# Shaping a minibinder against a DUF1905 domain-containing protein

The target, a DUF1905 domain-containing protein from Actinomycetota: MTEGSRFTAPLWRSQTVDAWHFVTLPPDAAALVGERPRPQRGFGSVRVQVRVGSTIWRTSVFPDRASASYLLPVKRSVRLAEDLEEGEPVTISLEVLE

The starting minibinder, 75 residues long: DKEKEYYLFESYDKDGDLVKMSSTEAKSDGSTYTFDGVTVDVSGLKYDEDAAPKPYTFKDKDGNTNTLTVLFQKN

The predicted pose of the binder on its target:
Amino acid sequence: MTEGSRFTAPLWRSQTVDAWHFVTLPPDAAALVGERPRPQRGFGSVRVQVRVGSTIWRTSVFPDRASASYLLPVKRSVRLAEDLEEGEPVTISLEVLE
Amino acid sequence: DKEKEYYLFESYDKDGDLVKMSSTEAKSDGSTYTFDGVTVDVSGLKYDEDAAPKPYTFKDKDGNTNTLTVLFQKN
């Protein structure tokens, strides 16, 4: 049984980083990500393994002060494989990697 | 519009807060890029989805040491 976070959130397209698509982690998922020990310096990003439908991949989630949460990038190959479109709610299983 | 490789840049202030994110398409001949007045040497970076971000430090206009991190990503 997997102990990761499972949630549904909308896919959105960035207005400032053109062509990039993100999901903003809801509060419970953001808290799980934020509880992990981090390197003393530098990187706010956290490595994760993500599942959407039948597609599993690894990426990083990035802290976002405006939302007090993390952004999960959803790359084009995943969007095509799972037929995801901007504005669509996406069900995500997310596990923090060490 | 095929899956492209990007440098993703994340700027952090002296307190460790993310203040800016930008990206540029990675090209085989690129060696320096300028983001928000900061020149970054990306020579030698290769795509590796398991690699940790590479940090660079710089002084802002007030003399504070800030951090710019670079990820090599696909979009």

The site on the target combined strands bearing W12, F22, T59, S60, F62, P63 and P73 with loops bearing W20, G42 and F43. Alongside these many aromatic rings were basic residues, including R47, R58, R65, K75, R76 and R79.

All structures and outcomes here were computed, not measured. Each variant was compared with its parent, the best design up to that point.

## 1. K2F

Due to K2F, the predicted interaction was undermined. A lysine in the binder's N-terminal loop became an aromatic residue. Neither the starting design nor this variant could be placed reliably on the target, so no contact explained the decline.

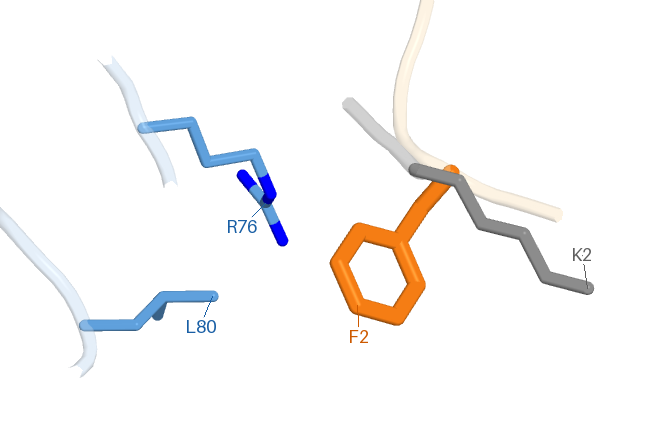
K2F near target R76 and L80, with the old side chain in gray, the new one in orange and target residues in blue. In every panel, a dashed line is a polar contact in that particular model; the description keeps to bonds found in a majority of the models.

## 2. E3G+E49D

With E3G+E49D, the variant ranked below the parent in predicted binding. One acidic loop side chain was removed and another shortened. The binding mode remained uncertain, and both changes were dropped.

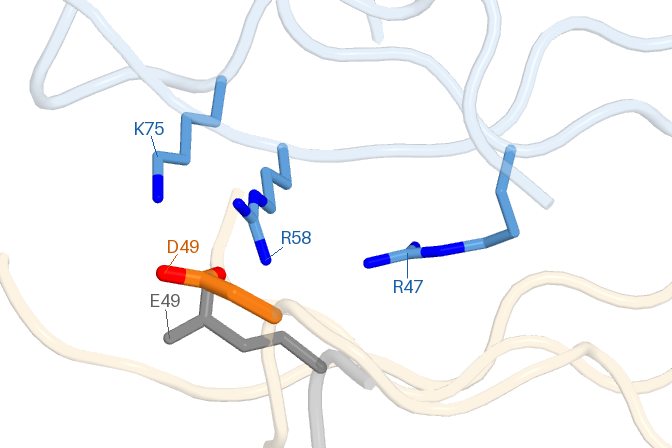
E49D with target R47, R58 and K75.

## 3. L71F+Q73V

The L71F+Q73V variant showed reduced binding in the prediction. The binder's sixth strand received a bulky ring and lost a polar amide, but this more hydrophobic surface did not settle it onto the target. The starting design remained the parent.

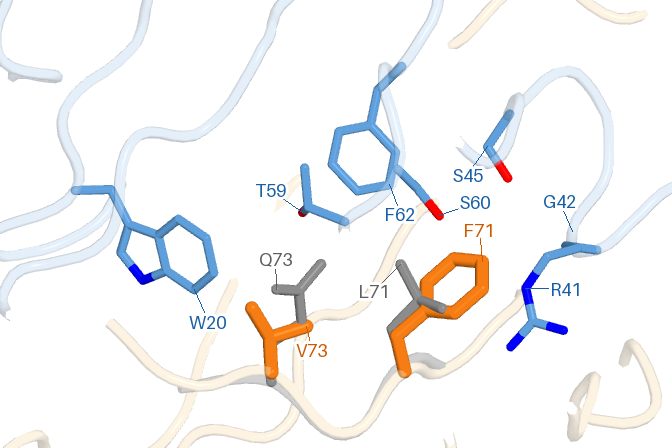
L71F+Q73V with target W20, T59, S60 and F62 among the surrounding residues.

## 4. E10F

Once changed by E10F, the binder was predicted to bind far more strongly. A well-defined complex emerged, in which F10, on the binder's first strand, lay against target F22 and F62.

Burying a glutamate beside two phenylalanines would strip water from its charge without compensation. An aromatic ring can instead cover their nonpolar surfaces, which probably explained the gain. This variant became the parent.

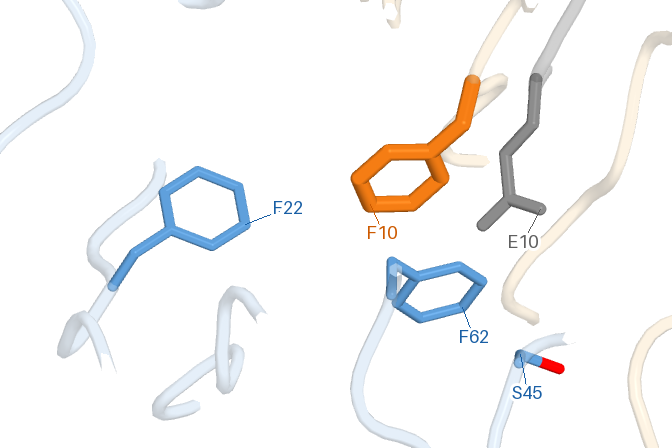
E10F with target F22, S45 and F62.

## 5. D17N+L71A

With D17N+L71A in place, the binder was predicted to outperform the parent. In a binder loop, D17 had formed a salt bridge with target R65, which the neutral N17 only grazed. On the sixth strand, L71 had touched target F62 and P73, whereas A71 reached only F62. Binder Q73 now met target P73, and binder L8 left target V17.

The smaller alanine may have let the strand sit closer, outweighing the lost salt bridge, although neither change was tested alone. Both were carried forward.

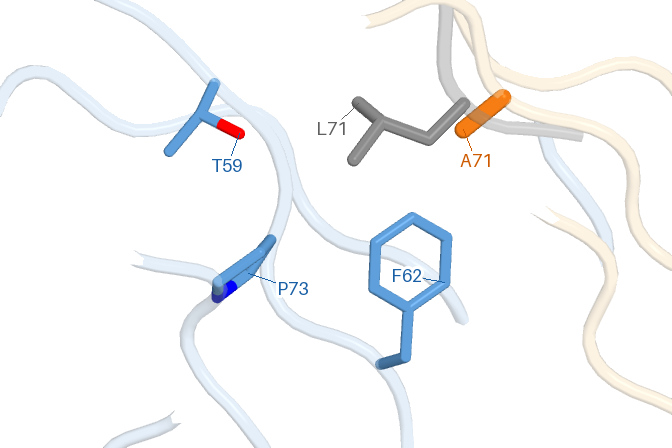
L71A with target T59, F62 and P73.

## 6. P53L

Following P53L, the modelled complex was much less stable. The binder's loop proline had rested against target S60 and F62, while leucine found no lasting partner. Despite some new contacts elsewhere, binder F10 lost target F22, and binder Q73 lost target T59 and P73.

Proline offers a compact nonpolar ring and restricts the backbone. Losing it seemed to disturb the fit well beyond the loop, and P53 was retained.

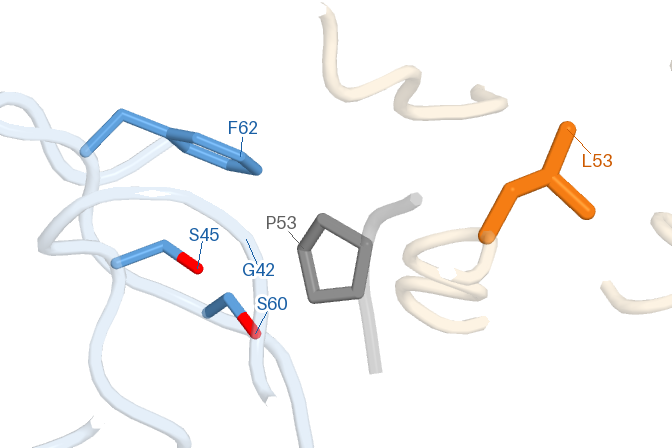
P53L with target G42, S45, S60 and F62.

## 7. F10Y+M21S+A71F

Due to F10Y+M21S+A71F, the predicted interaction was severely undermined. In the parent, these three strand positions had together covered target F22 and F62. The variant had no dependable placement at all.

Tyrosine added a hydroxyl to a nonpolar contact, serine removed methionine's hydrophobic reach, and phenylalanine demanded much more room than alanine. Any of these could have been responsible, and none was kept.

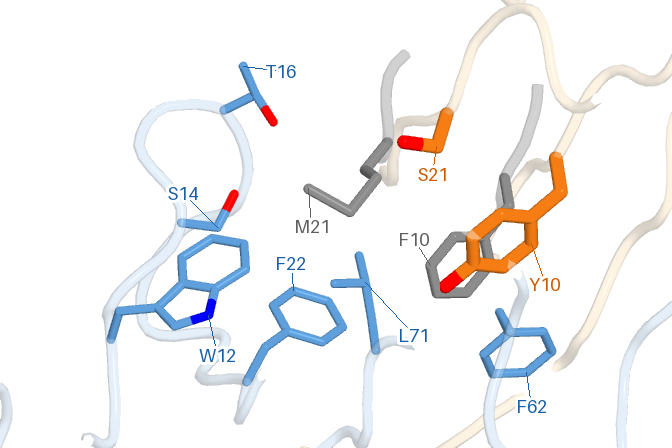
F10Y+M21S with target residues including W12, F22, F62 and L71.

## 8. P55S+Q73E

With P55S+Q73E, the variant ranked alongside the parent in predicted binding. On the binder's fifth strand, P55 had leaned on target F43, while S55 hydrogen-bonded to the backbone of target G42 and F43. Binder E73 preserved glutamine's contact with target W20 and its hydrogen bond to target T59, but no longer touched target P73 or K75.

Binder E49 also lost its salt bridge to target K75, while binder M21 and T69 gained contacts. Gains and losses may have cancelled, and the parent stayed.

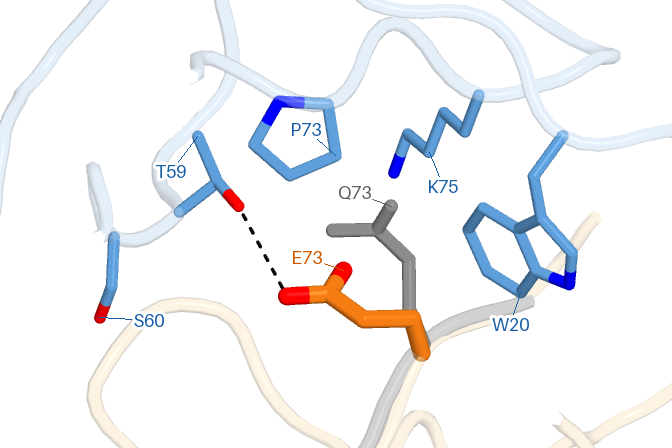
Q73E with target W20, T59, S60, P73 and K75.

## 9. S31V+P55S+T69V

The S31V+P55S+T69V variant showed essentially unchanged predicted binding. Binder loop position 31 made no persistent contact in either form, and this time S55 only brushed target G42 and F43. On the sixth strand, V69 kept threonine's contact with target F62 and added G42 and F43.

Valine perhaps replaced the packing that proline had supplied. The changes were not adopted.

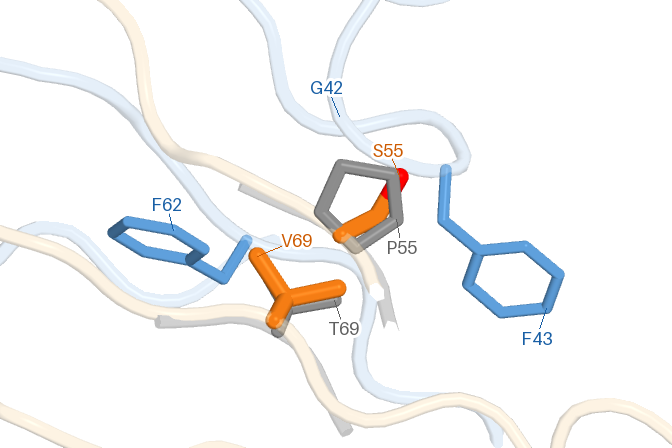
T69V+P55S with target G42, F43 and F62.

## 10. S22A

Changed by S22A, the binder was expected to bind about as strongly as the parent. This second-strand serine had no regular partner on the target, and alanine only skimmed target V17. The salt bridge from binder E49 to target K75 disappeared without evident cost, suggesting that it was dispensable. The parent was kept.

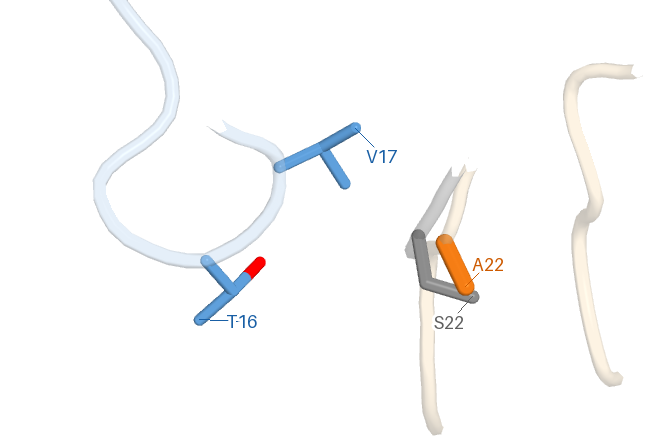
S22A with target T16 and V17.

## 11. Y12R+N75M

With Y12R+N75M in place, the binder fell far short of the parent in the prediction. On its first strand, Y12 had lain against target P63 and hydrogen-bonded to that residue's backbone. At its C-terminus, N75 had touched target W20 and hydrogen-bonded to target R79 and the R76 backbone.

The variant could no longer be positioned with confidence. Arginine brought positive charge to an already basic site, and methionine lacked asparagine's hydrogen-bonding amide, so either could have contributed. Both were discarded.

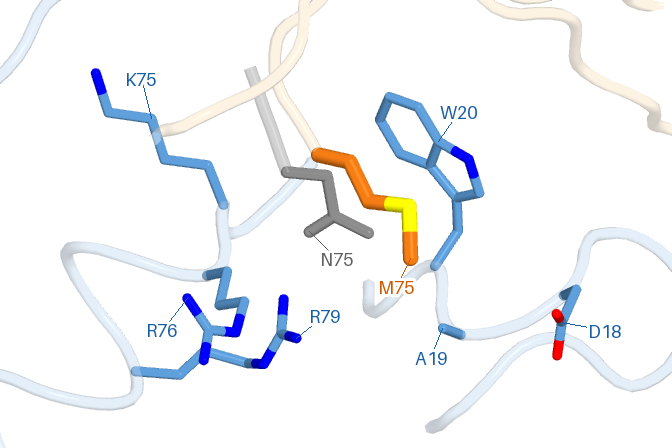
N75M with target residues including W20, R76 and R79.

## 12. F10V+D15I+A52R

Following F10V+D15I+A52R, the computed complex was far less stable. Binder V10 still reached target F62 but not F22. In the binder's loops, I15 kept aspartate's backbone hydrogen bond to target R65, and R52 formed a salt bridge with target E98, where alanine had only grazed target R47. The binder shifted, and its E3 lost hold of target S77.

Incomplete coverage of the target's phenylalanine pair was a plausible cause, though not an isolated one. The new salt bridge did not rescue the variant, which was dropped.

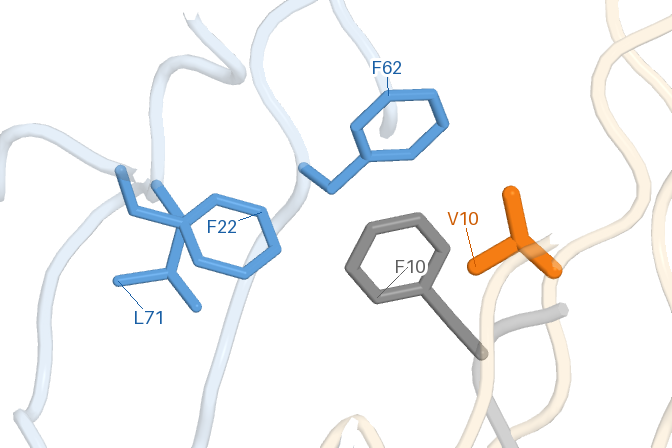
F10V with target F22, F62 and L71.

## 13. N75F

Due to N75F, the predicted interaction was weakened. The new ring lay against target A19 and W20, and the residue hydrogen-bonded to target R76 and R79 through its backbone. Binder E3, however, lost its bond to the backbone of target S77.

A small polar amide apparently suited this arginine-bearing helix of the target better than extra hydrophobic bulk did. N75 stayed.

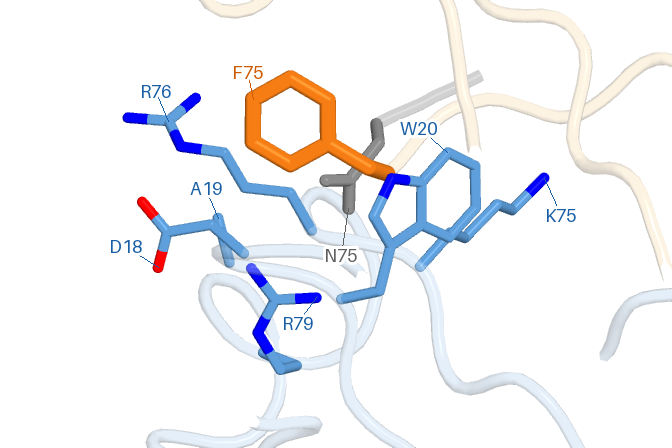
N75F with target residues including A19, W20, R76 and R79.

## 14. E49Q+A71T

With E49Q+A71T, the variant ranked below the parent in predicted binding. Neutralizing binder E49 exchanged its salt bridge to target K75 for packing against target R58, which also paired with binder D50. Binder T71 touched target F62, as alanine had.

The K75 bridge had been lost harmlessly before, so the larger, polar threonine was a reasonable suspect, but the contacts did not settle the matter. Neither change was kept.

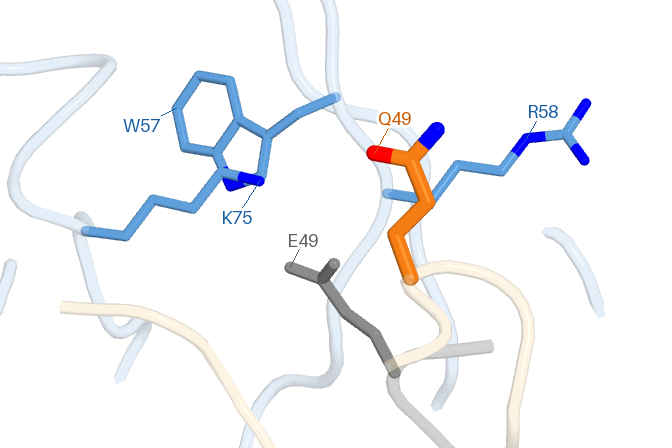
E49Q with target W57, R58 and K75.

## 15. D50Q+P53T

The D50Q+P53T variant showed greatly reduced predicted binding. Binder Q50 made fuller contact with target R47 than aspartate had. In the same loop, T53 gave up proline's seat on target S60 and F62 and merely brushed target F43. Binder T69 lost target F62 and binder Q73 lost target P73, despite gains at target V17 and R65.

The resemblance to P53L pointed to the missing proline, although D50Q may have contributed. The parent stood.

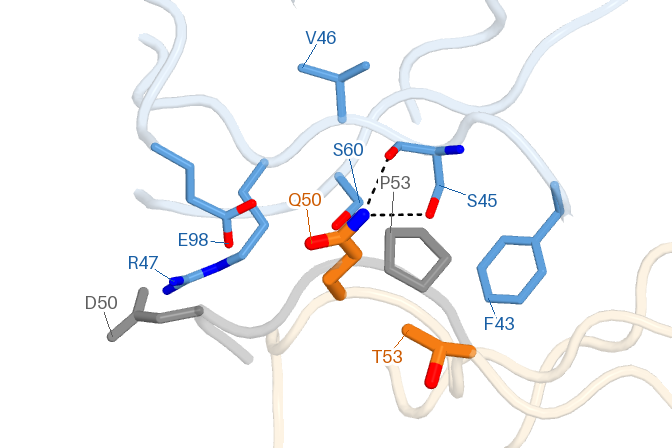
P53T+D50Q with target residues including F43, R47 and S60, the old binder overlaid on the new pose.

## 16. G30S

Changed by G30S, the binder was predicted to bind less strongly. Neither residue at this loop position engaged the target, and binder M21 and N75 even gained contacts, so the interface did not explain the result. Glycine may have permitted a loop shape less accessible to serine, and it was retained.

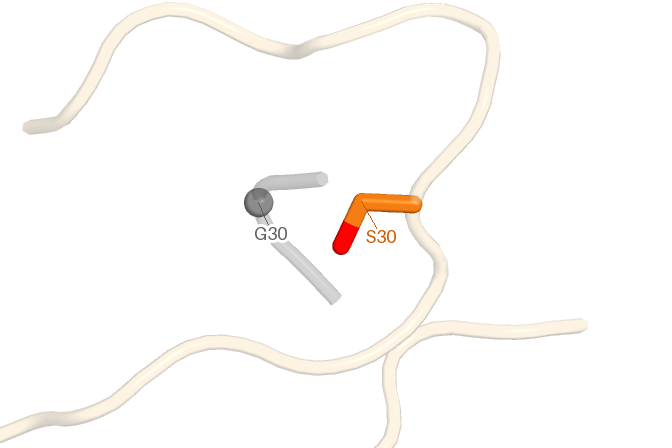
G30S, with the old binder overlaid on the new pose and no target residue near enough to draw.

## 17. Y47K+K59T+Q73E

With Y47K+K59T+Q73E in place, the binder was predicted to outperform the parent. Binder positions 47, in a loop, and 59, on the fifth strand, had no lasting target contact before or after. Binder E73 again kept target W20 and T59 while releasing target P73 and K75.

Elsewhere, binder L18 met target D64, binder M21 met target L71, and the backbone of binder E49 hydrogen-bonded to target R47. Binder E3 lost its bond to the backbone of target S77. Glutamate might have suited the basic surroundings, but Q73E had also appeared in a neutral variant, and the other changes could have acted indirectly. All three were carried forward.

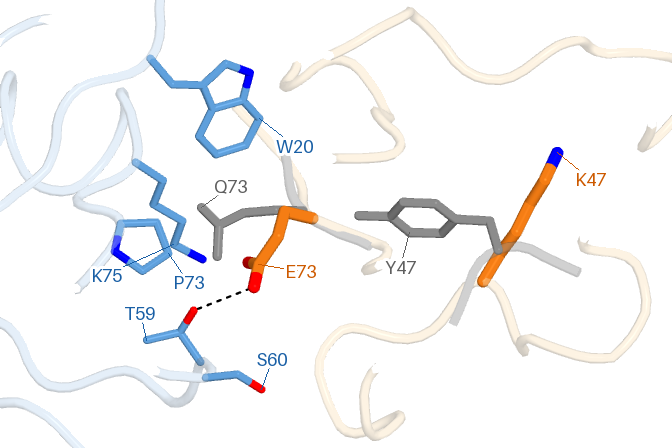
Q73E+Y47K with target W20, T59, S60, P73 and K75.

## The final design and what the target wants

Variant 17 was the best overall, with far better predicted binding than the start and a confidently modelled interface. It carried E10F+D17N+Y47K+K59T+L71A+Q73E.

Its sequence: DKEKEYYLFFSYDKDGNLVKMSSTEAKSDGSTYTFDGVTVDVSGLKKDEDAAPKPYTFTDKDGNTNTLTVAFEKN

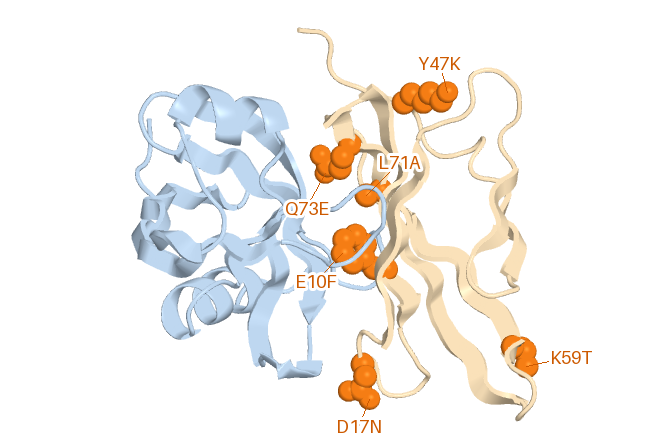
The final complex, with the target in pale blue, the binder in pale orange and side chains that differ from the start as orange spheres.

Above all, the predictions favored nonpolar coverage of target F22 and F62. Phenylalanine at binder position 10 gave the clearest single gain, and proline at 53 resisted both replacements tried. Binder M21, T69 and A71 completed this patch. A small side chain seemed preferable at 71, although it was never varied alone.

Around that core, the favored designs mixed packing with hydrogen bonds: binder Y12 against target P63, glutamine or glutamate at 73 against target W20 and T59, and asparagine at 75 against target W20 and R76. Binder D1, E49 and D50 paired with target R76, K75 and R47, respectively, but individual salt bridges were poor guides to the outcome.

The predictions argued against a charged side chain at binder position 10, a bulky ring at 75, and replacing P53 or G30. Less directly, they discouraged shrinking F10 or M21, enlarging A71 and placing arginine at 12. Added peripheral contacts did not make up for disturbed packing on the target's aromatic core.